Interface review of a minibinder for a Portibacter lacus N-acetyltransferase

This site on the N-acetyltransferase from Portibacter lacus posed a problem of mixed chemistry. Aromatic and aliphatic side chains lay among charged residues and exposed backbone, so a binder had to cover nonpolar surface while leaving polar groups with partners or access to water.

Target sequence: MMQEGYLFFSERLGFRLWKETDLKIYTELSSDPEVMRFFPQEFWLDERSAKLSISGFQKHYREYGFTYFAVDKLDTADFIGFIGVKTISYDAFFAPAVDIGWRLHKDFWGNGYATEGAKRTLAWFFENFDLDRIVSMTPEKNIPSENVMIKIGMNKIETFNHPLLVTEDPLSKHVLYEIKK

Starting minibinder, 63 residues: MPPRGGKSVRELLAEDAEELRRRREALRAFDARIAAQGLSSREERRRRLLEVYDFDEFASLAF

This is the structural model for those sequences.
């Protein structure tokens, strides 16, 4: 039985548009040092920037028909974070491109949710849109996210220094993964 | 689901390419202006990116 308000589902997860009522829990997620430790601190969010972040995801959906979607557990309706695809907003040798990314609240780690949701998101995107490759990237140090990239069937292409980060940033060096339809 | 606008994702990405190049050039120009100073403060690193991105786009960047 399909629950109202979800665009698509995985076994345990529902994918939906962002709501203004997500602001509080999204702020907590994106300011949590355990969640954000592989993000340079200038990208950690407070309540004001979290509201702008939600606005940016909504704008991207209006323009492209996809975004980083808000994700709930279906059995409890609890918000667990985001999983989705977005266009890349910086120049790099692999750009322009669409990436896949995720950020889950630490209470939901260790359950395979990122892998489950990311696999479903790849299938949803390739079914609905006319692009035949997706990339993903993360700092070299972010082994957990790299493991998700591997589990969803992506292949490592190379490492690079992220164009948005200064070379001195200890998080500058990233791995690049790719999957083709 | 909203309809795909009047364009495919491939077409929209092709339109983005020039803007992405302009953004790279703007970031390079910023870095050249401050080459004698390290980017040591969080505020300076934020300011670098806000030369190129709107506030809502900046807050939506992912890594």
């Amino acid at each position: 039985m399909m629950q109202e308000g979800y665009l698509f589902f995985s076994e345990r997860l529902g994918f939906r548009l962002w709501k203004e009522t997500d602001l509080k829990i999204y702020t907590e997620l994106s300011s949590d040092p355990e969640v954000m430790r592989f993000f340079p601190q200038e990208f950690w969010l407070d309540e004001r920037s979290a509201k702008l972040s939600i606005s940016g995801f909504q704008k991207h959906y209006r323009e492209y028909g996809f975004t980083y979607f808000a994700v709930d557990k279906l059995d409890t309706a609890d918000f667990i974070g985001f999983i989705g695809v977005k266009t890349i907003s910086y120049d790099a040798f692999f750009a322009p491109a669409v990436d896949i990314g995720w950020r889950l609240h630490k209470d939901f780690w260790g359950n395979g949710y990122a892998t489950e949701g990311a696999k479903r998101t790849l299938a949803w995107f390739f079914e609905n849109f006319d692009l035949d490759r997706i990339v993903s990237m993360t700092p070299e140090k972010n082994i957990p996210s790299e493991n998700v990239m591997i589990k969803i069937g992506m292949n490592k292409i190379e490492t690079f220094n992220h164009p948005l980060l200064v070379t001195e940033d200890p998080l500058s060096k990233h791995v690049l993964y790719e999957i083709k339809k | 689901m909203p309809p795909r606008g009047g364009k495919s994702v491939r077409e929209l990405l092709a339109e983005d390419a020039e803007e992405l190049r302009r953004r790279r050039e703007a970031l390079r120009a910023f870095d050249a202006r401050i080459a004698a100073q390290g980017l040591s403060s969080r505020e300076e690193r934020r300011r670098r990116l806000l030369e190129v991105y709107d506030f809502d786009e900046f807050a939506s960047l992912a890594f």

The binder's first helix ran past target Asp130, Pro96 and Asp91. Its second lay against target Glu42, Phe43 and Leu164, and its third met the target helix around Leu52 before ending in a short tail. All structures and binding outcomes here were predictions, with no experimental measurements behind them. Each mutant was built on the incumbent, the best design at that point, and compared with it.

1. Against the target, the L49E and Y53Q mutant was predicted to perform far worse than the incumbent. Binder Leu49, in the second helix, had rested on target Phe43 and Leu164. Binder Tyr53, in the following loop, had also covered Leu164 and hydrogen-bonded to the backbone of target Ser89. The mutant could not be placed reliably. Losing nonpolar cover was a plausible cause, though neither change was tested alone.

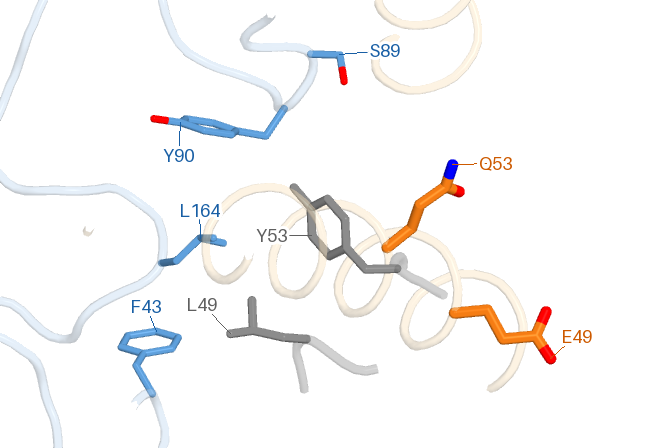
Y53Q and L49E beside target Phe43, Ser89, Tyr90 and Leu164, with old side chains gray, new ones orange and target residues blue. In every panel, a dashed line is a polar contact in that particular model; the text follows the consensus of the predictions, so the two can differ.

2. Once F55E and A62Y were introduced, the design became a tighter binder in the model. In the third helix, binder Phe55 had only grazed target Leu52, whereas Glu55 packed against it and formed a salt bridge with target Arg48. In the tail, binder Ala62 had touched only target Tyr68. Tyr62 added target Phe39, Phe82, Gly101 and Trp102, hydrogen-bonding to the Trp102 backbone. Charge pairing, fuller occupation of an aromatic pocket, or both could explain the gain. Both changes were carried forward.

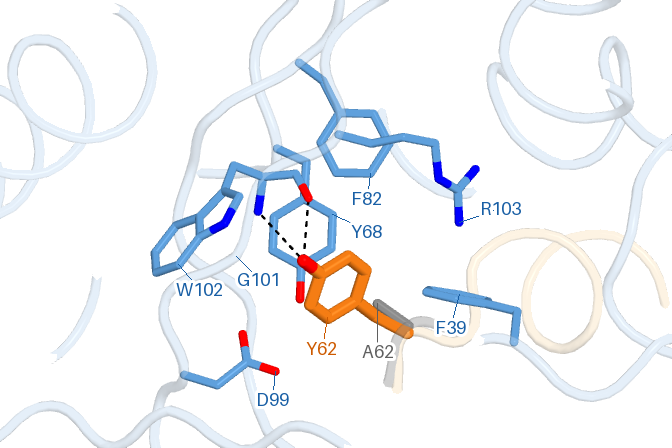
A62Y among target Phe39, Tyr68, Phe82, Gly101 and Trp102.

3. As for L49E with F63D, the mutant ended up with far worse predicted binding. The binder's terminal Phe63 had nestled among target Phe39, Phe43, His162, Leu164 and Leu165, sharing two partners with binder Leu49. No dependable bound arrangement emerged. Two carboxylates were probably costly to strip of water against this largely nonpolar surface.

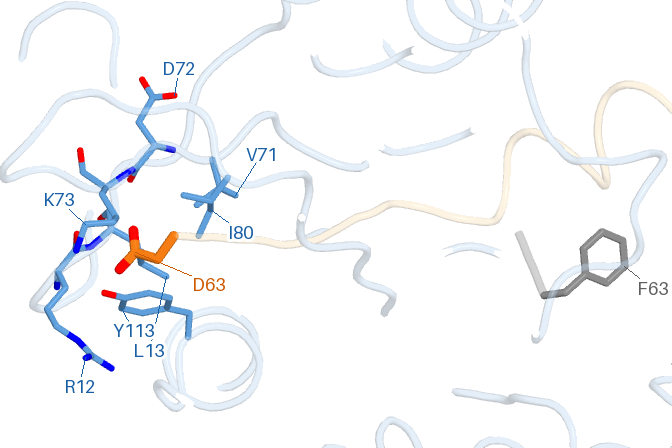
F63D, with the mutant laid onto the earlier design's pose, and target Arg12, Leu13, Val71, Asp72, Lys73, Ile80 and Tyr113.

4. When the binder took on R46Y and L49I, the computed result was essentially no change in binding. In the second helix, binder Arg46 had scarcely reached target Glu42. Tyr46 spread over target Pro40, Glu42, Phe43, Leu165 and Val166, hydrogen-bonding to Asp169 and the Val166 backbone. Binder Ile49, however, kept little of leucine's contact with target Phe43 and Leu164. A gain and a loss may have cancelled, and neither change was kept.

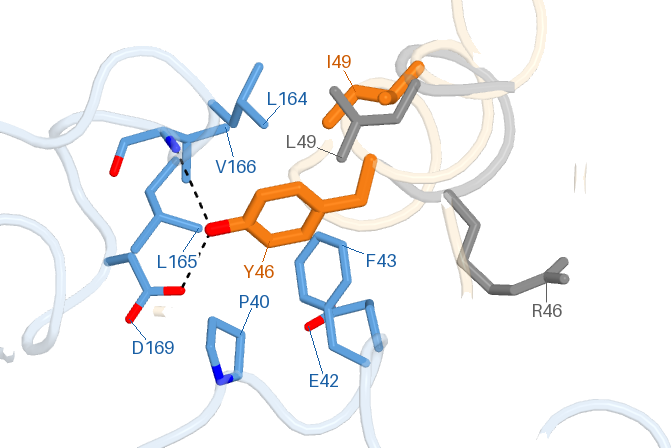
R46Y and L49I near target Glu42, Phe43, Leu164, Val166 and Asp169.

5. With A17G and E57R, the binder was expected to bind far less avidly. Binder Ala17, in the first helix, had sat against target Pro96, a contact glycine lost. Binder Glu57, in the third, had brushed target Ser89, and arginine found no lasting partner. Binder Arg23 also lost its hydrogen bond to the Ser89 backbone. Glycine may have loosened the helix, but the charge reversal could also have contributed.

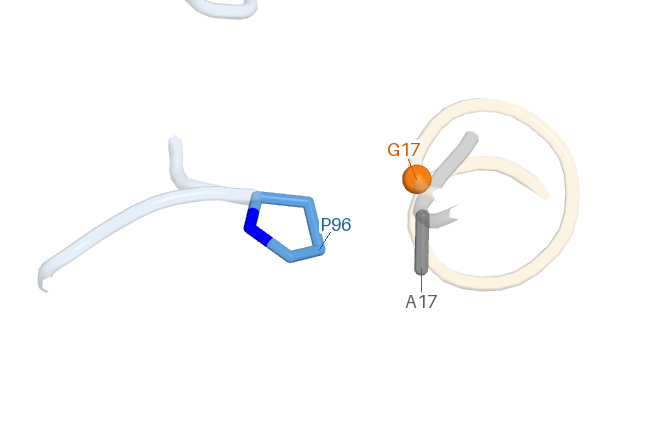
A17G next to target Pro96.

6. The L27M and R46G mutant performed worse against the target than the incumbent in the prediction. In the first helix, binder Met27 settled on target Leu164, which leucine had hardly touched. Binder Gly46 gave up a marginal contact with target Glu42, and the salt bridge from binder Asp56 to target Lys59 disappeared. Contacts at the changed positions explained little, although glycine might have destabilized the second helix.

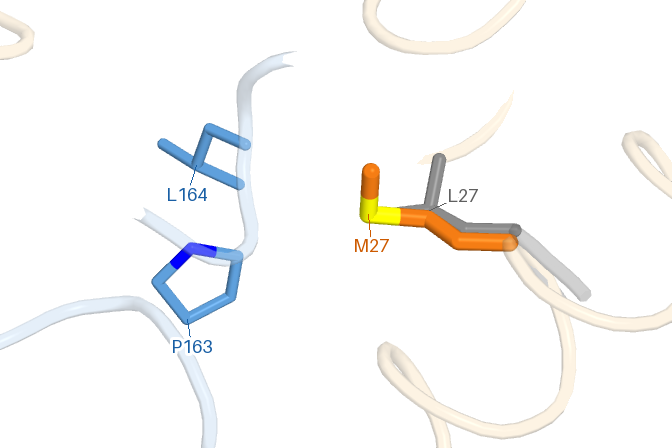
L27M beside target Pro163 and Leu164.

7. Once L39M and F63H were in place, predicted binding became far weaker. Binder loop residue Leu39 had leaned on target Val166, which methionine only skimmed. Binder His63 left phenylalanine's nonpolar partners and hydrogen-bonded to target Tyr68 and Asp99, while binder Tyr62 picked up target Pro40, Phe43 and His162. The new contacts apparently did not repay the packing lost at the two positions.

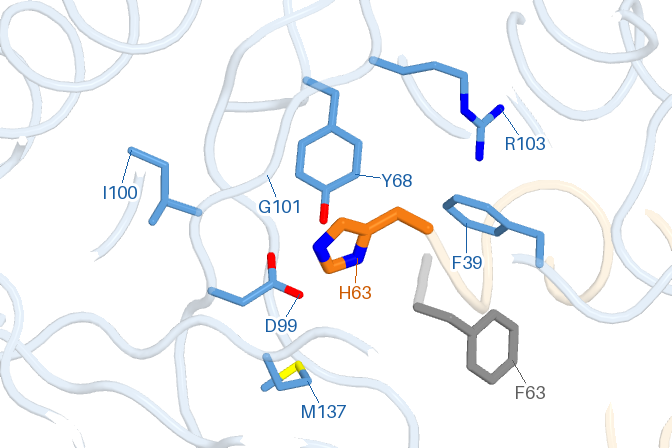
F63H with target Phe39, Tyr68, Asp99, Arg103 and Met137.

8. As for F58L with F63Y, the modelled binder ended up binding worse. In the third helix, binder Leu58 retained phenylalanine's contact with target Phe43. Binder Tyr63 lay against target Tyr68 and Phe82, away from the patch around Phe43 and Leu164. The added hydroxyl may have favored a different tail arrangement, though the smaller side chain at binder position 58 could have shared the cost.

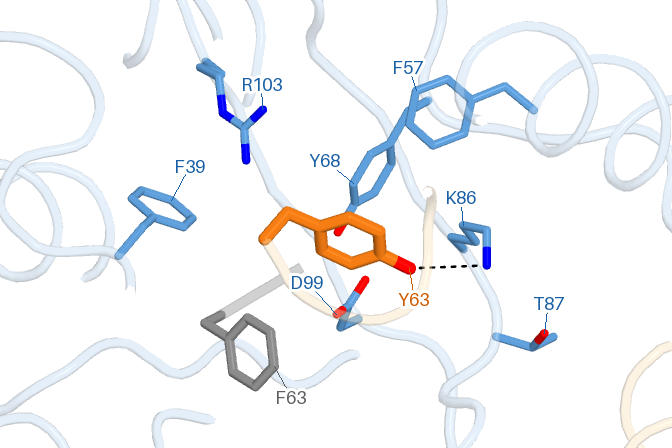
F63Y with target Phe39, Phe57, Tyr68 and Asp99.

9. Taking on P2L and Y53W resulted in a predicted loss of binding. Near the binder's amino terminus, neither Pro2 nor Leu2 engaged the target consistently. Binder Trp53 kept tyrosine's contacts with target Ser89 and Leu164, adding another hydrogen bond to Ser89 and packing against target Tyr90. These richer contacts did not explain the loss.

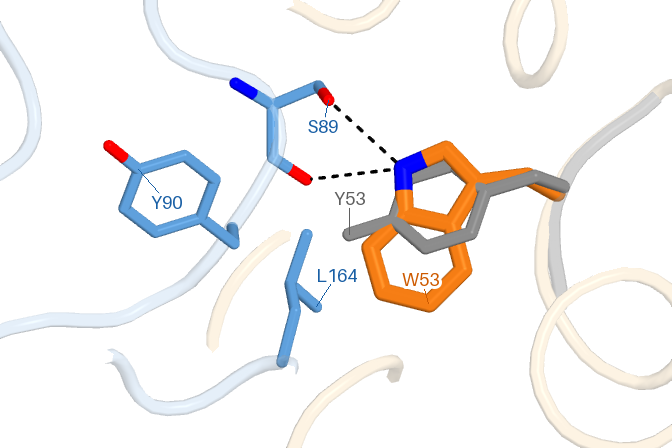
Y53W beside target Ser89, Tyr90 and Leu164.

10. With R4K and R42Q, the binder was expected to bind much as before. In the opening loop, binder Lys4 stayed against target Glu63, with a hydrogen bond between backbones replacing arginine's salt bridge. In the second helix, binder Gln42 preserved arginine's packing on target Gln41 and Glu42 and its bond to the Gln41 backbone, suggesting that those contacts needed no positive charge. The incumbent stayed.

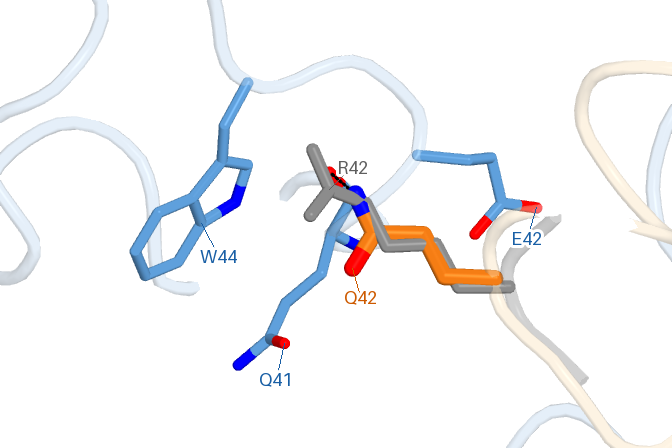
R42Q near target Gln41, Glu42 and Trp44.

11. Against the target, the L20M and F63Y mutant was computed to perform far worse than the incumbent. In the first helix, binder Met20 kept leucine's contacts with target Ser89, Tyr90 and Asp91 but lost Pro96. Binder Tyr63 again left phenylalanine's site, meeting target Phe57, Tyr68 and Phe82 and hydrogen-bonding to target Ser53. Disturbing two separate parts of the interface may have compounded the damage.

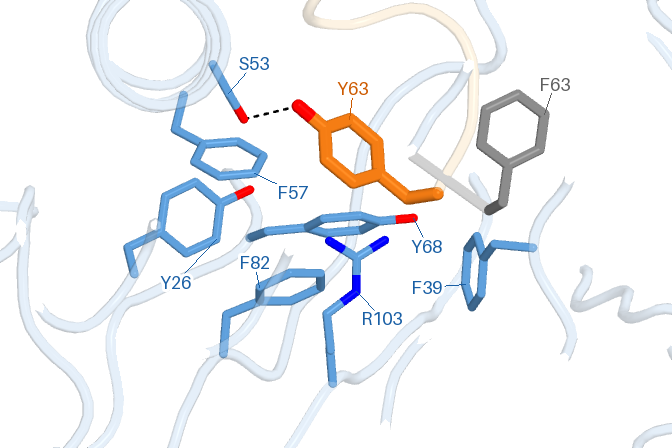
F63Y, with the old binder laid onto the new pose, among target Ser53, Phe57, Tyr68 and Phe82.

12. Once S8T and D56E were introduced, predicted binding became tighter. Just before the first helix, binder Thr8 kept serine's hydrogen bond to target Asp130 and added packing against it. Binder Glu56 remained on target Leu52, Ser55 and Gly56, exchanging aspartate's salt bridge with target Lys59 for a hydrogen bond to Ser55. The extra methyl group or the longer acidic side chain may have improved the fit. Both changes were carried forward.

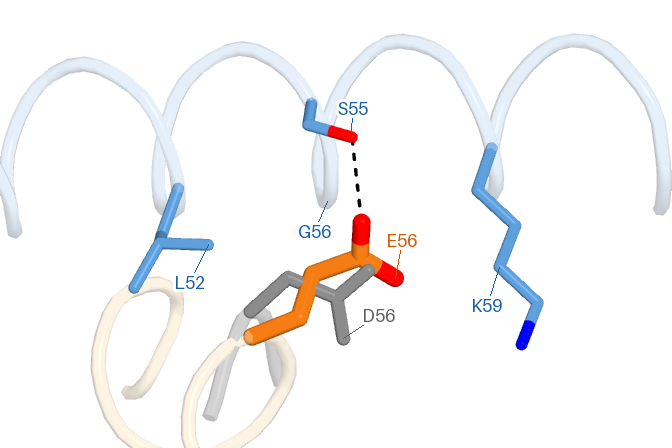
D56E beside target Leu52, Ser55, Gly56 and Lys59.

13. As for L61N with F63M, the mutant ended up binding worse in the model. In the tail, binder Leu61 had covered target Phe43 and Leu164, whereas asparagine merely grazed target Ser89. Binder Met63 retained packing only on target Phe39, with a hydrogen bond from its own backbone to target His162. Thinner cover of the nonpolar patch was the likely cost.

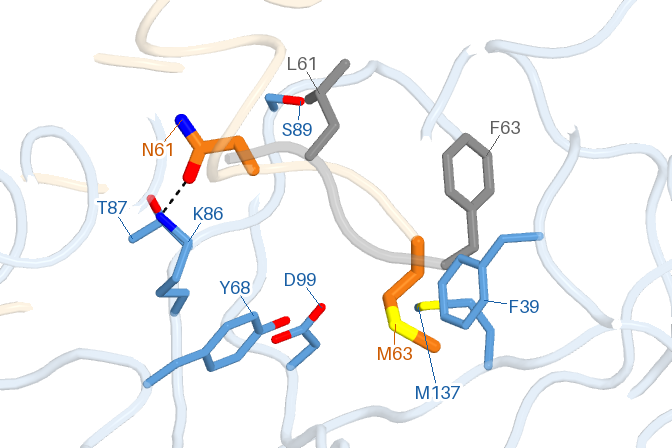
F63M and L61N with target Phe39, Tyr68, Lys86 and Ser89.

14. When the binder took on S60I and F63M, the result was no appreciable change in predicted binding. Binder Ser60, ending the third helix, had touched target Phe57 and hydrogen-bonded to the Ser53 backbone. Ile60 packed against target Ser53, Gly56, Phe57 and Lys86, and its backbone bonded to Lys86. Binder Met63 moved to target Phe57, Tyr68 and Phe82, while binder Tyr62 gained target Pro40 and Phe43. This repacking may have offset the loss of phenylalanine, but the incumbent was retained.

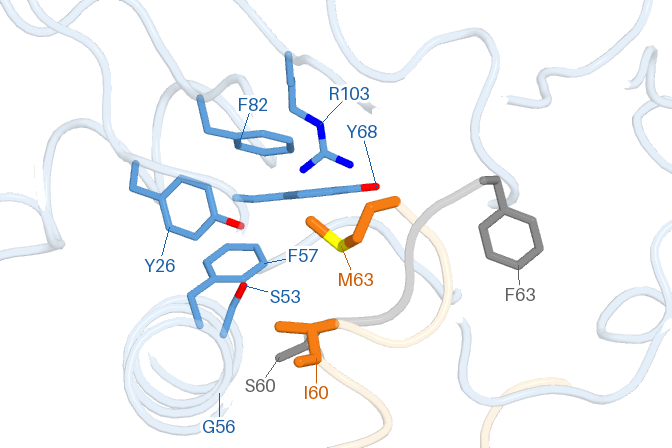
F63M and S60I, with the old binder laid onto the new pose, near target Ser53, Gly56, Phe57, Tyr68 and Phe82.

15. With L20A and R24Q, both in the first helix, the binder was predicted to bind far less avidly. Of leucine's partners, binder Ala20 kept only target Tyr90. Binder Gln24 still touched target Asp91 and bonded to the backbone of target Pro163, but lacked arginine's salt bridge with Asp91. Binder Ala17 also came off target Pro96. Lost bulk, lost charge or both probably weakened the helix's seating.

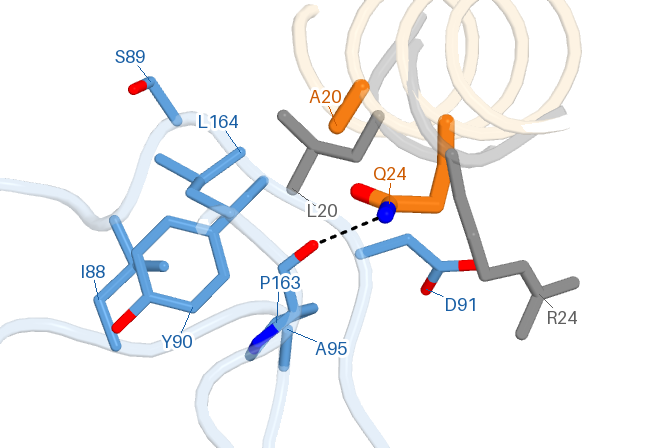
L20A and R24Q near target Ser89, Tyr90, Asp91 and Pro163.

16. Against the target, the V9M and E56Y mutant was modelled as performing far worse than the incumbent. At the start of the first helix, binder Met9 kept valine's contacts with target Phe66, Phe129 and Leu131 and added Tyr64, but its backbone no longer bonded to target Asp130. Binder Tyr56 lost glutamate's hydrogen bond to target Ser55 and its contact with Gly56. The larger side chains may have displaced well-aligned polar groups.

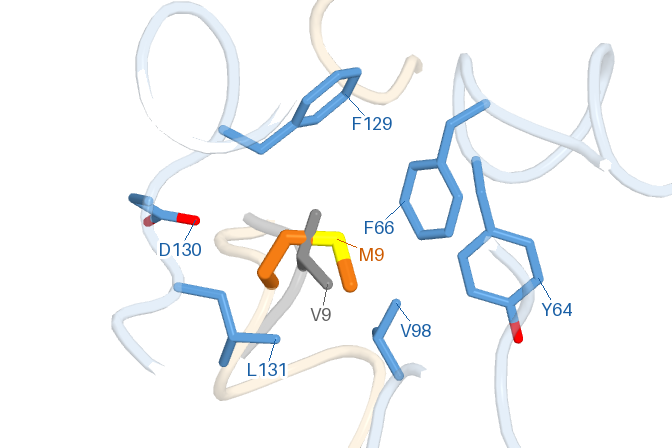
V9M among target Tyr64, Phe66, Phe129, Asp130 and Leu131.

The best design overall was mutant 12, carrying S8T, F55E, D56E and A62Y. It was predicted to bind far better than the starting design, and its interface was modelled with confidence.

Final sequence: MPPRGGKTVRELLAEDAEELRRRREALRAFDARIAAQGLSSREERRRRLLEVYDEEEFASLYF

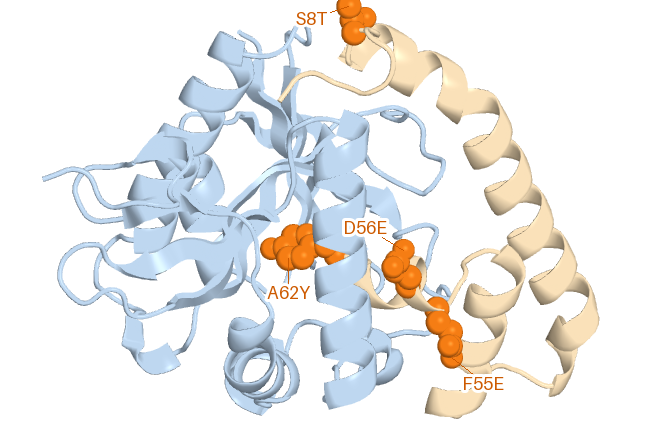
The whole final complex, with the target pale blue, the binder pale orange and side chains that differ from the start as orange spheres.

The predictions favored nonpolar cover for target Phe43 and Leu164, supplied by binder Leu49, Tyr53, Phe58, Leu61 and Phe63, along with binder Tyr62 in the aromatic pocket by target Tyr68 and Trp102. Replacing binder Phe63 was tolerated only as methionine alongside S60I. On the first helix, they favored compact Val9 and Ala17, Leu20 against target Pro96, and Arg24 paired with target Asp91. Among the other polar contacts, they favored binder Thr8 at target Asp130, and binder Glu55 and Glu56 facing target Arg48 and Ser55. Binder positions 4 and 42 appeared more permissive.

Because every change came in a pair, these individual preferences remained inferences. Taken together, the predictions favored keeping charged or polar substitutions off the nonpolar patch, keeping glycine out of the helices, and avoiding extra bulk that cost an existing hydrogen bond.